# Interface preferences of a nanobody against a Kaiserbacteria cupin

The target was a cupin 2 conserved barrel domain-containing protein from Candidatus Kaiserbacteria, and the sequence used may represent a single domain. Its binding site lay mostly on β-strands and mixed charged, polar and hydrophobic side chains.

Target sequence: MEKHVIVRKGEISEMLASPSNPGKKMFPPFGGFEGQKSAFRLLEDTTVSNSPEIHETEGDLWLCLQGEVQFTCGGTLTEPQEVAPNEISGRAIEGSETMTLHEGDWLWIPPGVAHMHAAEKTTRLIIIKIPGLTKS

Starting nanobody (VHH) sequence: EVQLVESGGGLVQPGGSLRLSCTTSTSDFDVLLMGWYRQAPGKQRELVASITSDLKIRYADSMKGRFTISRDNARNTVFLEMNNLTTEDTAVYYCNALVTFEGSPIDDYWGQGTQVTVSS

Folding the sequences together gives this model.
Amino acid sequence: MEKHVIVRKGEISEMLASPSNPGKKMFPPFGGFEGQKSAFRLLEDTTVSNSPEIHETEGDLWLCLQGEVQFTCGGTLTEPQEVAPNEISGRAIEGSETMTLHEGDWLWIPPGVAHMHAAEKTTRLIIIKIPGLTKS
Amino acid sequence: EVQLVESGGGLVQPGGSLRLSCTTSTSDFDVLLMGWYRQAPGKQRELVASITSDLKIRYADSMKGRFTISRDNARNTVFLEMNNLTTEDTAVYYCNALVTFEGSPIDDYWGQGTQVTVSS
Repeated sequence: MEKHVIVRKGEISEMLASPSNPGKKMFPPFGGFEGQKSAFRLLEDTTVSNSPEIHETEGDLWLCLQGEVQFTCGGTLTEPQEVAPNEISGRAIEGSETMTLHEGDWLWIPPGVAHMHAAEKTTRLIIIKIPGLTKS
Repeated sequence: EVQLVESGGGLVQPGGSLRLSCTTSTSDFDVLLMGWYRQAPGKQRELVASITSDLKIRYADSMKGRFTISRDNARNTVFLEMNNLTTEDTAVYYCNALVTFEGSPIDDYWGQGTQVTVSS
């Protein structure tokens, strides 16, 4: 079935050195994840942004590996629409905070928090989806 | 890398019917929401109908009873059956899809649009 996976620095370094193109690129999981689903993914954004969204039952743990990325978090989605179970998308976010992640920065976005991000140049990010099971 | 391929538009007489289809041309994406919007000359783009991957359907009020949306999840294809068309249905019809890769942010894609013209 699924098994533990180690991601070595060299594999990360090779991916970070690869050329980029405008748009979004979601890399396959690092070598050991091939053939299994994973919430641990490398995302490359170049001159793009994503749609504003809320995850009702999971959080996002982001790490900026390379470049810079602007995140907009908090506030209220305008024109919200459930697009899948527990997934809400919207037109824009009002009353939010905008911040820039630099290399090495981590960002935690809890369930229910509106967010989006944008990159003017190339950024490479790790995204880890964490189920919102830990209300206490 | 995500492309929407639309078909089925054209010229039809009032009272006629058309069936639009749109396939999201990609592998391994999770396609969350698919739908149709339209834009008549001088008007804002408006929702016609949308359908989620678990088949929850939304219609604009003016299309109620005349238009039917359906979806084939295995082929990532959405259909719009348009019946009893009137000249007020003349517009460019756009396919829209909200997609995600496993663990990625939601992103939206639009087709190039297909012209529907209702005239006698």

All structures and changes in binding described here were computed predictions rather than measurements. Residues are numbered sequentially along each chain, not by an antibody scheme. Every variant was made by mutating the current lead, the best binder up to that point.

## The flanking loops and CDR3

In the starting design, the binder's Leu32, Leu33, Thr52 and Leu98 gathered around target Val83, while CDR3 residues 101–108 supplied the other contacts.

Leu32→Tyr was compared with the starting design, and the predicted advantage went to the starting design. The CDR1 leucine had rested against target Val83 and Ala84. A larger, more polar ring may have suited this small hydrophobic patch poorly, but the variant could not be placed reliably on the target.

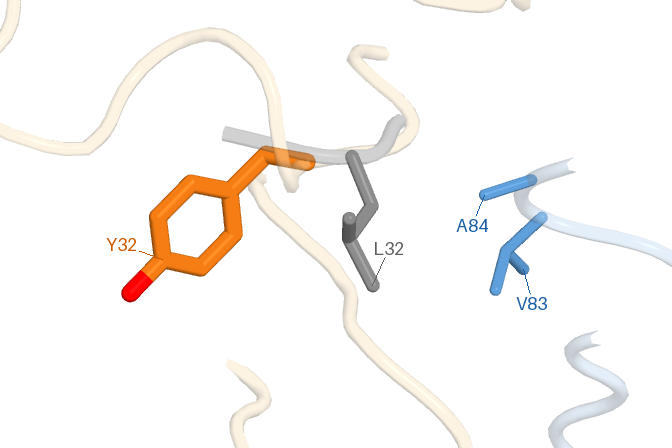
Leu32→Tyr is laid onto the earlier pose, with the old side chain gray, the new one orange and target Val83 and Ala84 blue. In every panel, a dashed line is a polar contact in that particular model; the text follows the consensus of the predictions, so the two can differ.

For Ser50→Leu/Gly103→Ser, the predicted outcome was a loss of affinity. Binder Ser50 had only grazed target Gln81, as Gly103 had target Ile127 and Lys129. No dependable binding arrangement emerged, so the contacts did not explain the loss.

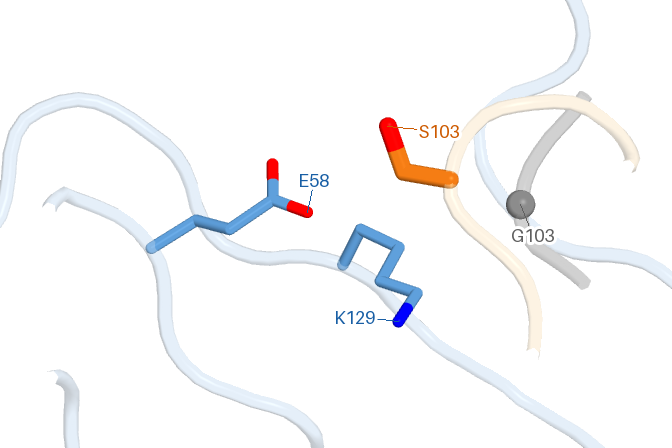
Gly103→Ser is shown near target Glu58 and Lys129.

When Ile106→Phe/Asp107→Phe was introduced, binding was predicted to improve. Phe106 lost the isoleucine's backbone hydrogen bond with target Ser51, but kept its contacts with Glu53 and also reached His55, Val83 and Glu87. Phe107 lay against target Lys24, as the aspartate had. The rings probably covered more surface, including the nonpolar stems of charged side chains, although their contributions could not be separated. This variant became the current lead.

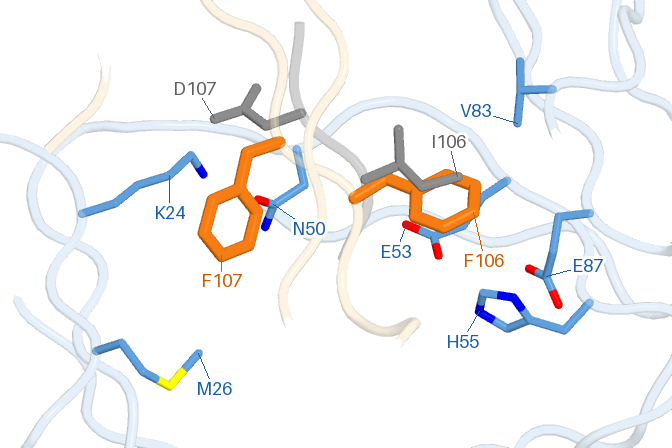
Ile106→Phe/Asp107→Phe is shown with target Lys24, Glu53, His55, Val83 and Glu87.

Against Lys56→Asn/Gly103→Tyr/Phe107→Glu, the current lead held a large predicted advantage. In the lead, Lys56 formed a salt bridge with target Glu82, the Gly103 backbone hydrogen-bonded to target Lys129, and Phe107 contacted target Lys24. Losing a charge pair, a flexible glycine or an aromatic surface could each have mattered, but the variant's placement was too uncertain to tell.

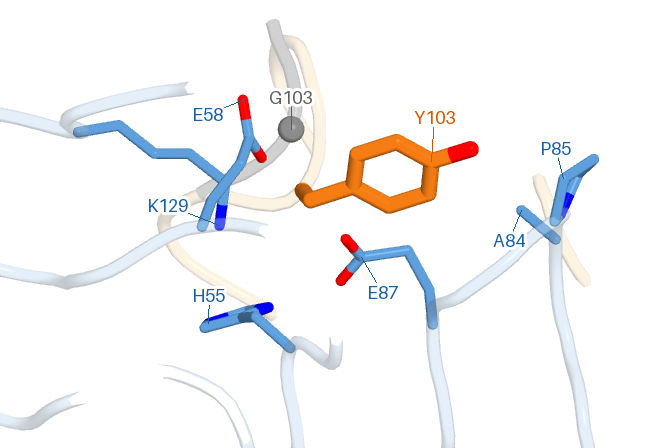
Gly103→Tyr is laid onto the earlier pose among target His55, Glu58, Glu87 and Lys129.

## CDR3 and the target's strands

The predicted result of Phe101→Arg/Ser104→Leu/Pro105→Asp was a gain of affinity. Where Phe101 had touched target Arg41, Arg101 extended along target Lys24, Met26 and Leu43, hydrogen-bonded to the backbones of Lys25 and Glu44, and formed a salt bridge with Asp45. Leu104 widened the serine's contact with target Lys129 to include Arg41 and Ile127, and its backbone bonded to Lys129. Asp105 exchanged the proline's contact with target Leu43 for a hydrogen bond to Asn50.

Together these gains apparently outweighed two close pairs of like charges, Arg101 with target Lys24 and Asp105 with target Asp45. All three mutations were carried forward.

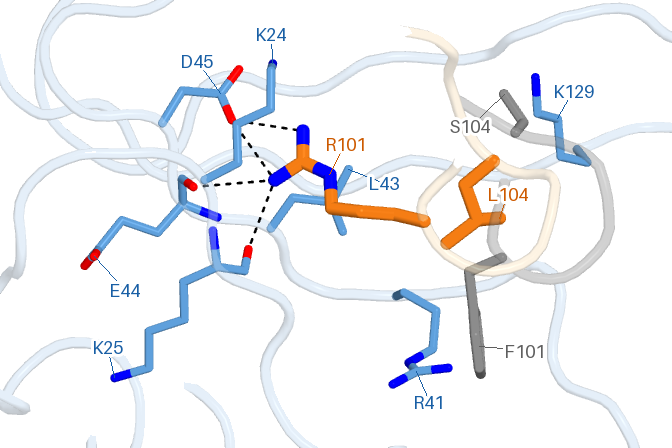
Phe101→Arg/Ser104→Leu is shown with target Lys24, Arg41, Leu43, Asp45 and Lys129.

With Arg101→Lys/Leu104→Ala in place, binding was expected to weaken greatly. Lys101 held no stable contact, Ala104 kept only the backbone bond to target Lys129, and the binder shifted. Positive charge alone seemed unable to reproduce arginine's hydrogen bonds, though the lost leucine packing may have mattered as much.

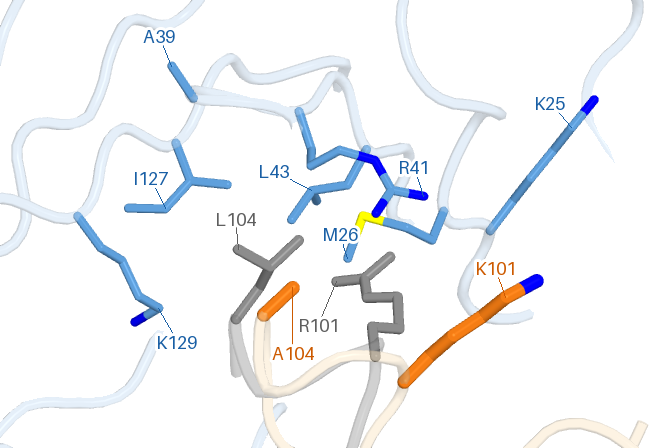
Arg101→Lys/Leu104→Ala is shown with target Met26, Arg41, Leu43, Ile127 and Lys129.

Between Thr52→Phe/Leu104→Tyr/Phe107→Trp and the current lead, the prediction strongly favored the lead. Phe52 settled against target Val83, Tyr104 added contacts with target Met26, Ala39 and Phe40, and Trp107 stayed on target Lys24. Meanwhile, binder Leu33 and Phe106 lost their packing against target Gln81 and Glu53, respectively. The larger rings may have disturbed the surrounding fit, but the contacts did not account for so large a decline.

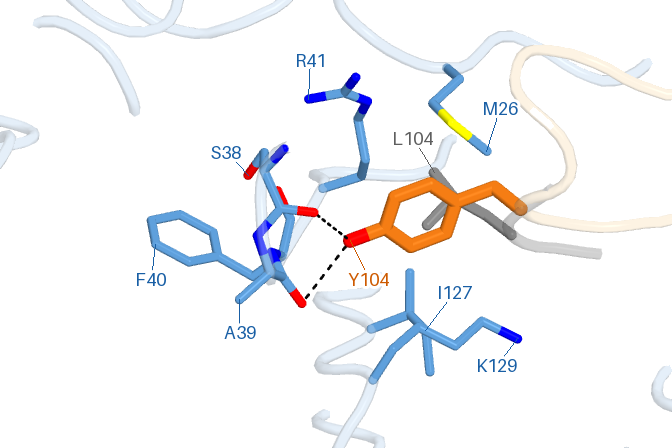
Leu104→Tyr is shown with target Met26, Ala39, Phe40, Arg41 and Lys129.

For Asp108→Ser, the prediction was a gain of affinity. The aspartate had hydrogen-bonded to target Ser51 through both backbone and side chain, whereas serine kept only the backbone bond. The contacts therefore did not explain the gain, although shedding a charge that is costly to desolvate might have helped. Ser108 was retained in the current lead.

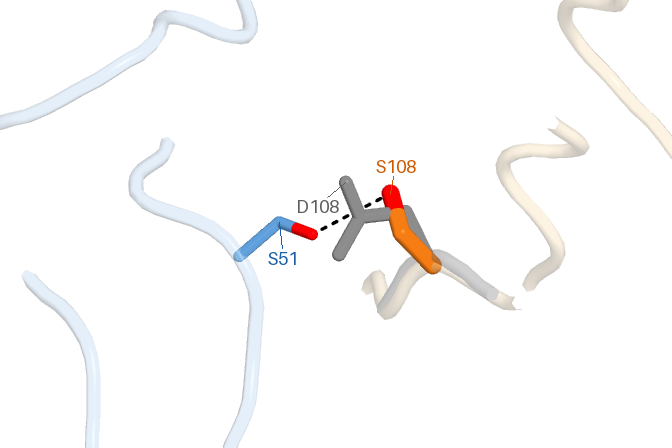
Asp108→Ser is shown beside target Ser51.

Introducing Arg101→Glu/Glu102→Phe was predicted to weaken binding sharply. Glu101 touched only target Met26, and its negative charge could not pair with Asp45. Phe102 found no lasting partner, whereas Glu102 had contacted target Met26 and formed a salt bridge with Arg41. The lead's two charges appeared to complement the opposite charges on the target.

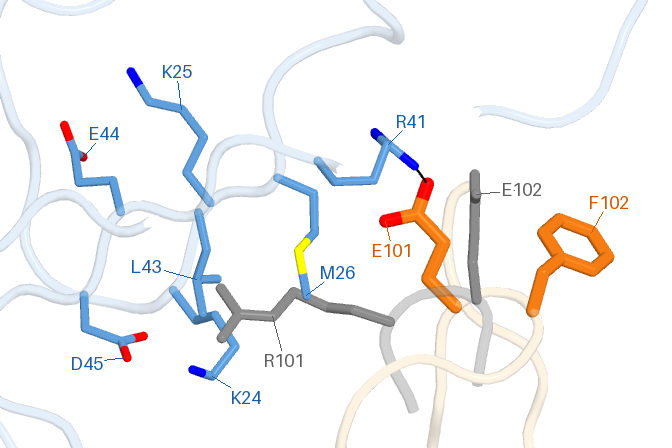
Arg101→Glu/Glu102→Phe is shown with target Met26, Arg41, Leu43 and Asp45.

## CDR2 and CDR3 across the site

In the comparison with Ser50→His/Arg58→Asn/Phe107→Tyr, predicted binding favored the current lead. His50 touched target Gln81 without the serine's hydrogen bond, binder Leu33 lost contact with the same glutamine, and position 58 remained peripheral. Tyr107 reached beyond target Lys24 to Val48 and Ser49, which may not have offset the changes around Gln81.

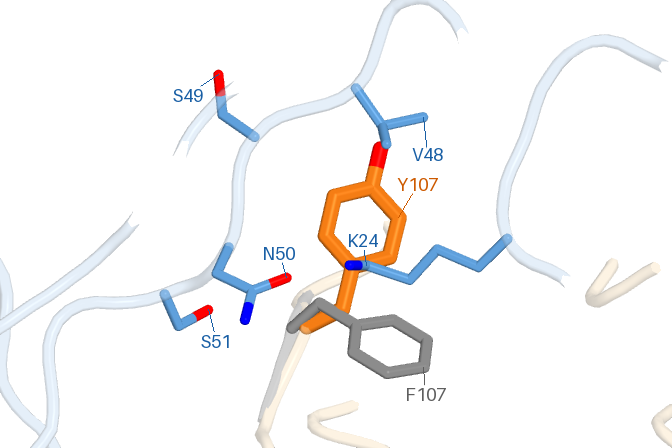
Phe107→Tyr is shown with target Lys24, Val48 and Ser49.

Leu98→Ile/Arg101→Phe/Leu104→Ser gave a large loss of predicted affinity. Ile98 only brushed target Val83, against which the leucine had packed. Phe101 retained target Met26 but none of the arginine's polar bonds, and Ser104 scarcely reached target Arg41 and Lys129. Because all three positions lost contacts, none could be singled out.

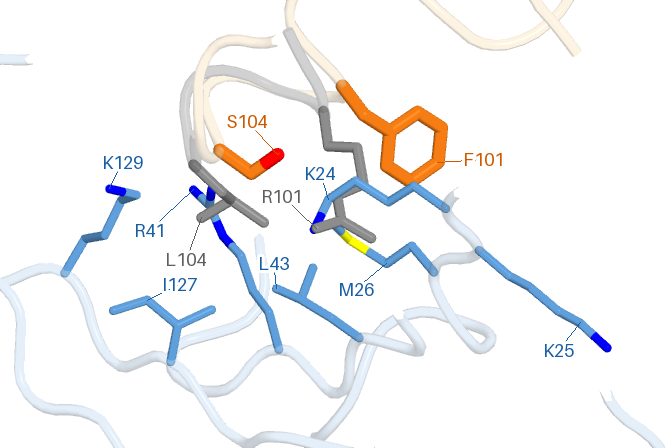
Arg101→Phe/Leu104→Ser is shown with target Met26, Arg41, Leu43 and Lys129.

When Thr52→Glu/Leu104→Arg/Asp105→Phe was introduced, modelled binding became much weaker. The binder adopted a different pose, in which Glu52 paired with target Arg91 but lay near Glu79. Arg104 left the patch around target Ile127 for Thr47 and Ser49, and Phe105 met target Ser49 and Glu120 instead of Asn50. An arginine would plausibly be repelled from the leucine's place beside target Arg41 and Lys129, though any of the mutations could have caused the move.

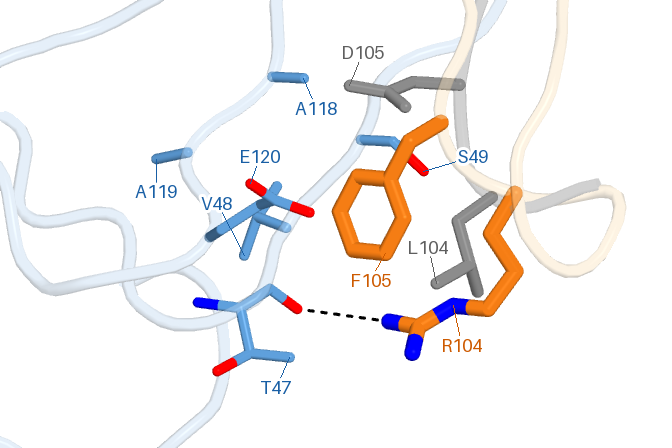
Leu104→Arg/Asp105→Phe is shown near target Thr47, Ser49 and Glu120, with the old binder laid onto the new pose.

Set against the current lead, Arg101→His/Asp105→Ser was at a large predicted disadvantage. The pose shifted, and His101 touched target Met26 and hydrogen-bonded to Arg41 without reaching Asp45. Ser105 lost the hydrogen bond to target Asn50. Both replacements may have been too short for the earlier polar contacts.

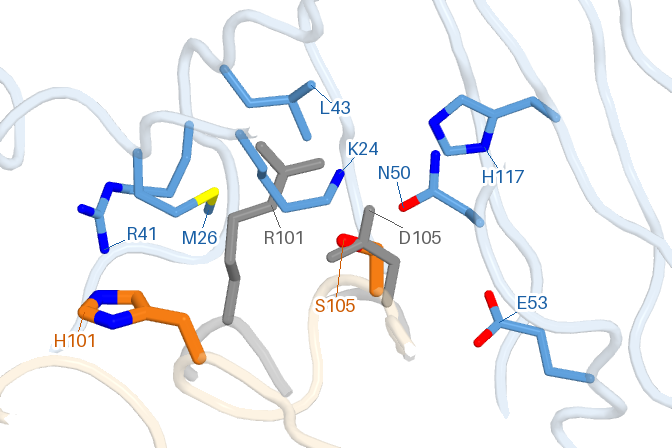
Arg101→His/Asp105→Ser is shown with target Met26, Arg41, Asn50 and Glu53.

## The surfaces around target Val83 and Lys24

For Leu33→Met/Leu98→Met/Glu102→Arg, the computed outcome was a loss of affinity. Both methionines preserved the leucines' contacts around target Val83, and Met98 added target Ser89. Arg102 stayed on target Met26 but forfeited the salt bridge with Arg41, while binder Ser50 lost its bond to target Gln81. The charge reversal was a plausible cause, though it was not tested alone.

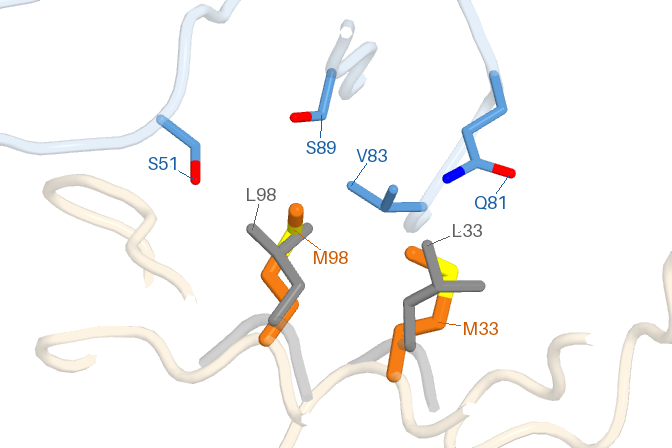
Leu33→Met/Leu98→Met is shown with target Gln81, Val83 and Ser89.

With Thr52→Ser/Phe107→Leu, binding was expected to weaken markedly. Position 52 remained marginal and Leu107 still touched target Lys24, but binder Phe29 and Arg101 both lost contact with that lysine. The Phe107 ring may therefore have helped organize several side chains around it.

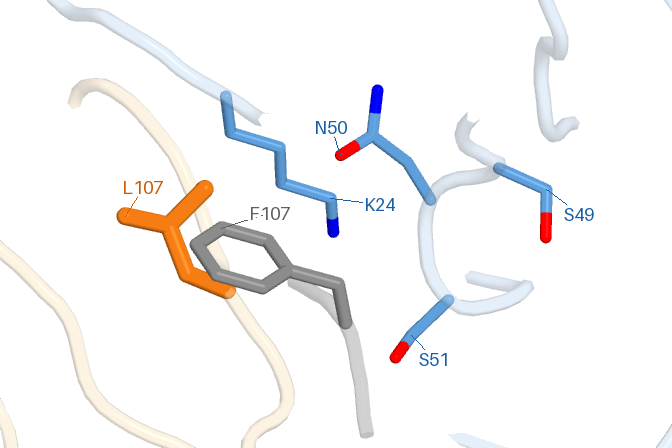
Phe107→Leu is shown with target Lys24, Ser49, Asn50 and Ser51.

Arg101→Phe/Phe107→Asp fell far behind the current lead in predicted binding. Phe101 covered much the same surface as arginine, including target Lys24, Met26 and Leu43, but lacked its hydrogen bonds and salt bridge. Asp107 made only glancing contacts, and binder Phe29 again left target Lys24. Packing alone seemed insufficient at position 101, although the missing ring at 107 could also have explained the loss.

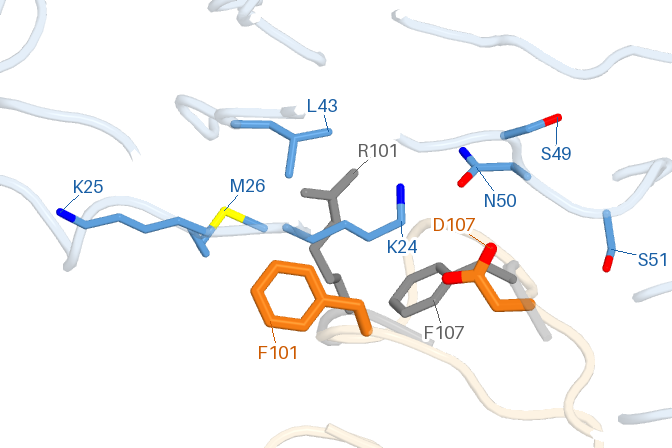
Arg101→Phe/Phe107→Asp is shown with target Lys24, Lys25, Met26, Leu43 and Asn50.

The predicted outcome of Asp105→Leu/Phe106→His/Phe107→Asp was a large loss of affinity. Leu105 gave up the hydrogen bond to target Asn50. His106 kept the phenylalanine's contacts and added a hydrogen bond to target Glu87, and Asp107 formed a salt bridge with target Lys24. These new bonds apparently did not compensate for the losses, which included the contacts of binder Phe29 with target Lys24 and of binder Arg101 with target Lys25 and Leu43.

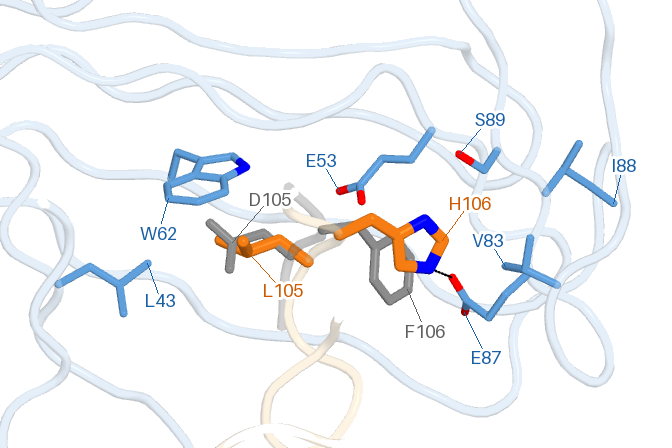
Asp105→Leu/Phe106→His is shown with target Leu43, Glu53, Trp62 and Glu87.

## The interface as a whole

The best design carried Phe101→Arg/Ser104→Leu/Pro105→Asp/Ile106→Phe/Asp107→Phe/Asp108→Ser, all in CDR3. It was predicted to bind far better than the starting design, through a confidently modelled interface.

Final nanobody sequence: EVQLVESGGGLVQPGGSLRLSCTTSTSDFDVLLMGWYRQAPGKQRELVASITSDLKIRYADSMKGRFTISRDNARNTVFLEMNNLTTEDTAVYYCNALVTREGLDFFSYWGQGTQVTVSS

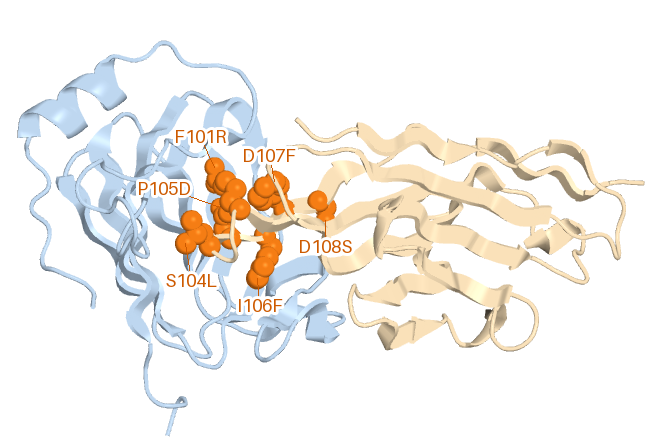
The final complex is shown with the target pale blue, the binder pale orange and the side chains that differ from the start as orange spheres.

The predictions favored an interface carried by CDR3, although most mutations were tested in groups and individual preferences remain inferences. At binder position 101 they favored arginine, which could both lie along target Met26 and Leu43 and bond to Asp45 and the nearby backbone. They also favored an acid at 102 facing target Arg41, a medium-sized aliphatic side chain at 104 against target Ile127, and aspartate at 105 bonding to target Asn50. Phenylalanines suited 106 and 107, against target Glu53 and Lys24 respectively, and neutral serine was preferred to aspartate at 108.

Around this core, the favored design kept leucines at 33 and 98 on target Val83, Phe29 on target Lys24, and Ser50 and Lys56 paired with target Gln81 and Glu82. The predictions argued against tyrosine at binder position 32, and against combinations that replaced Arg101 or Phe107 even conservatively, removed the acid at 102 or 105, or made 104 small, aromatic or positive. Extra contacts brought no predicted benefit in variants that disturbed this network.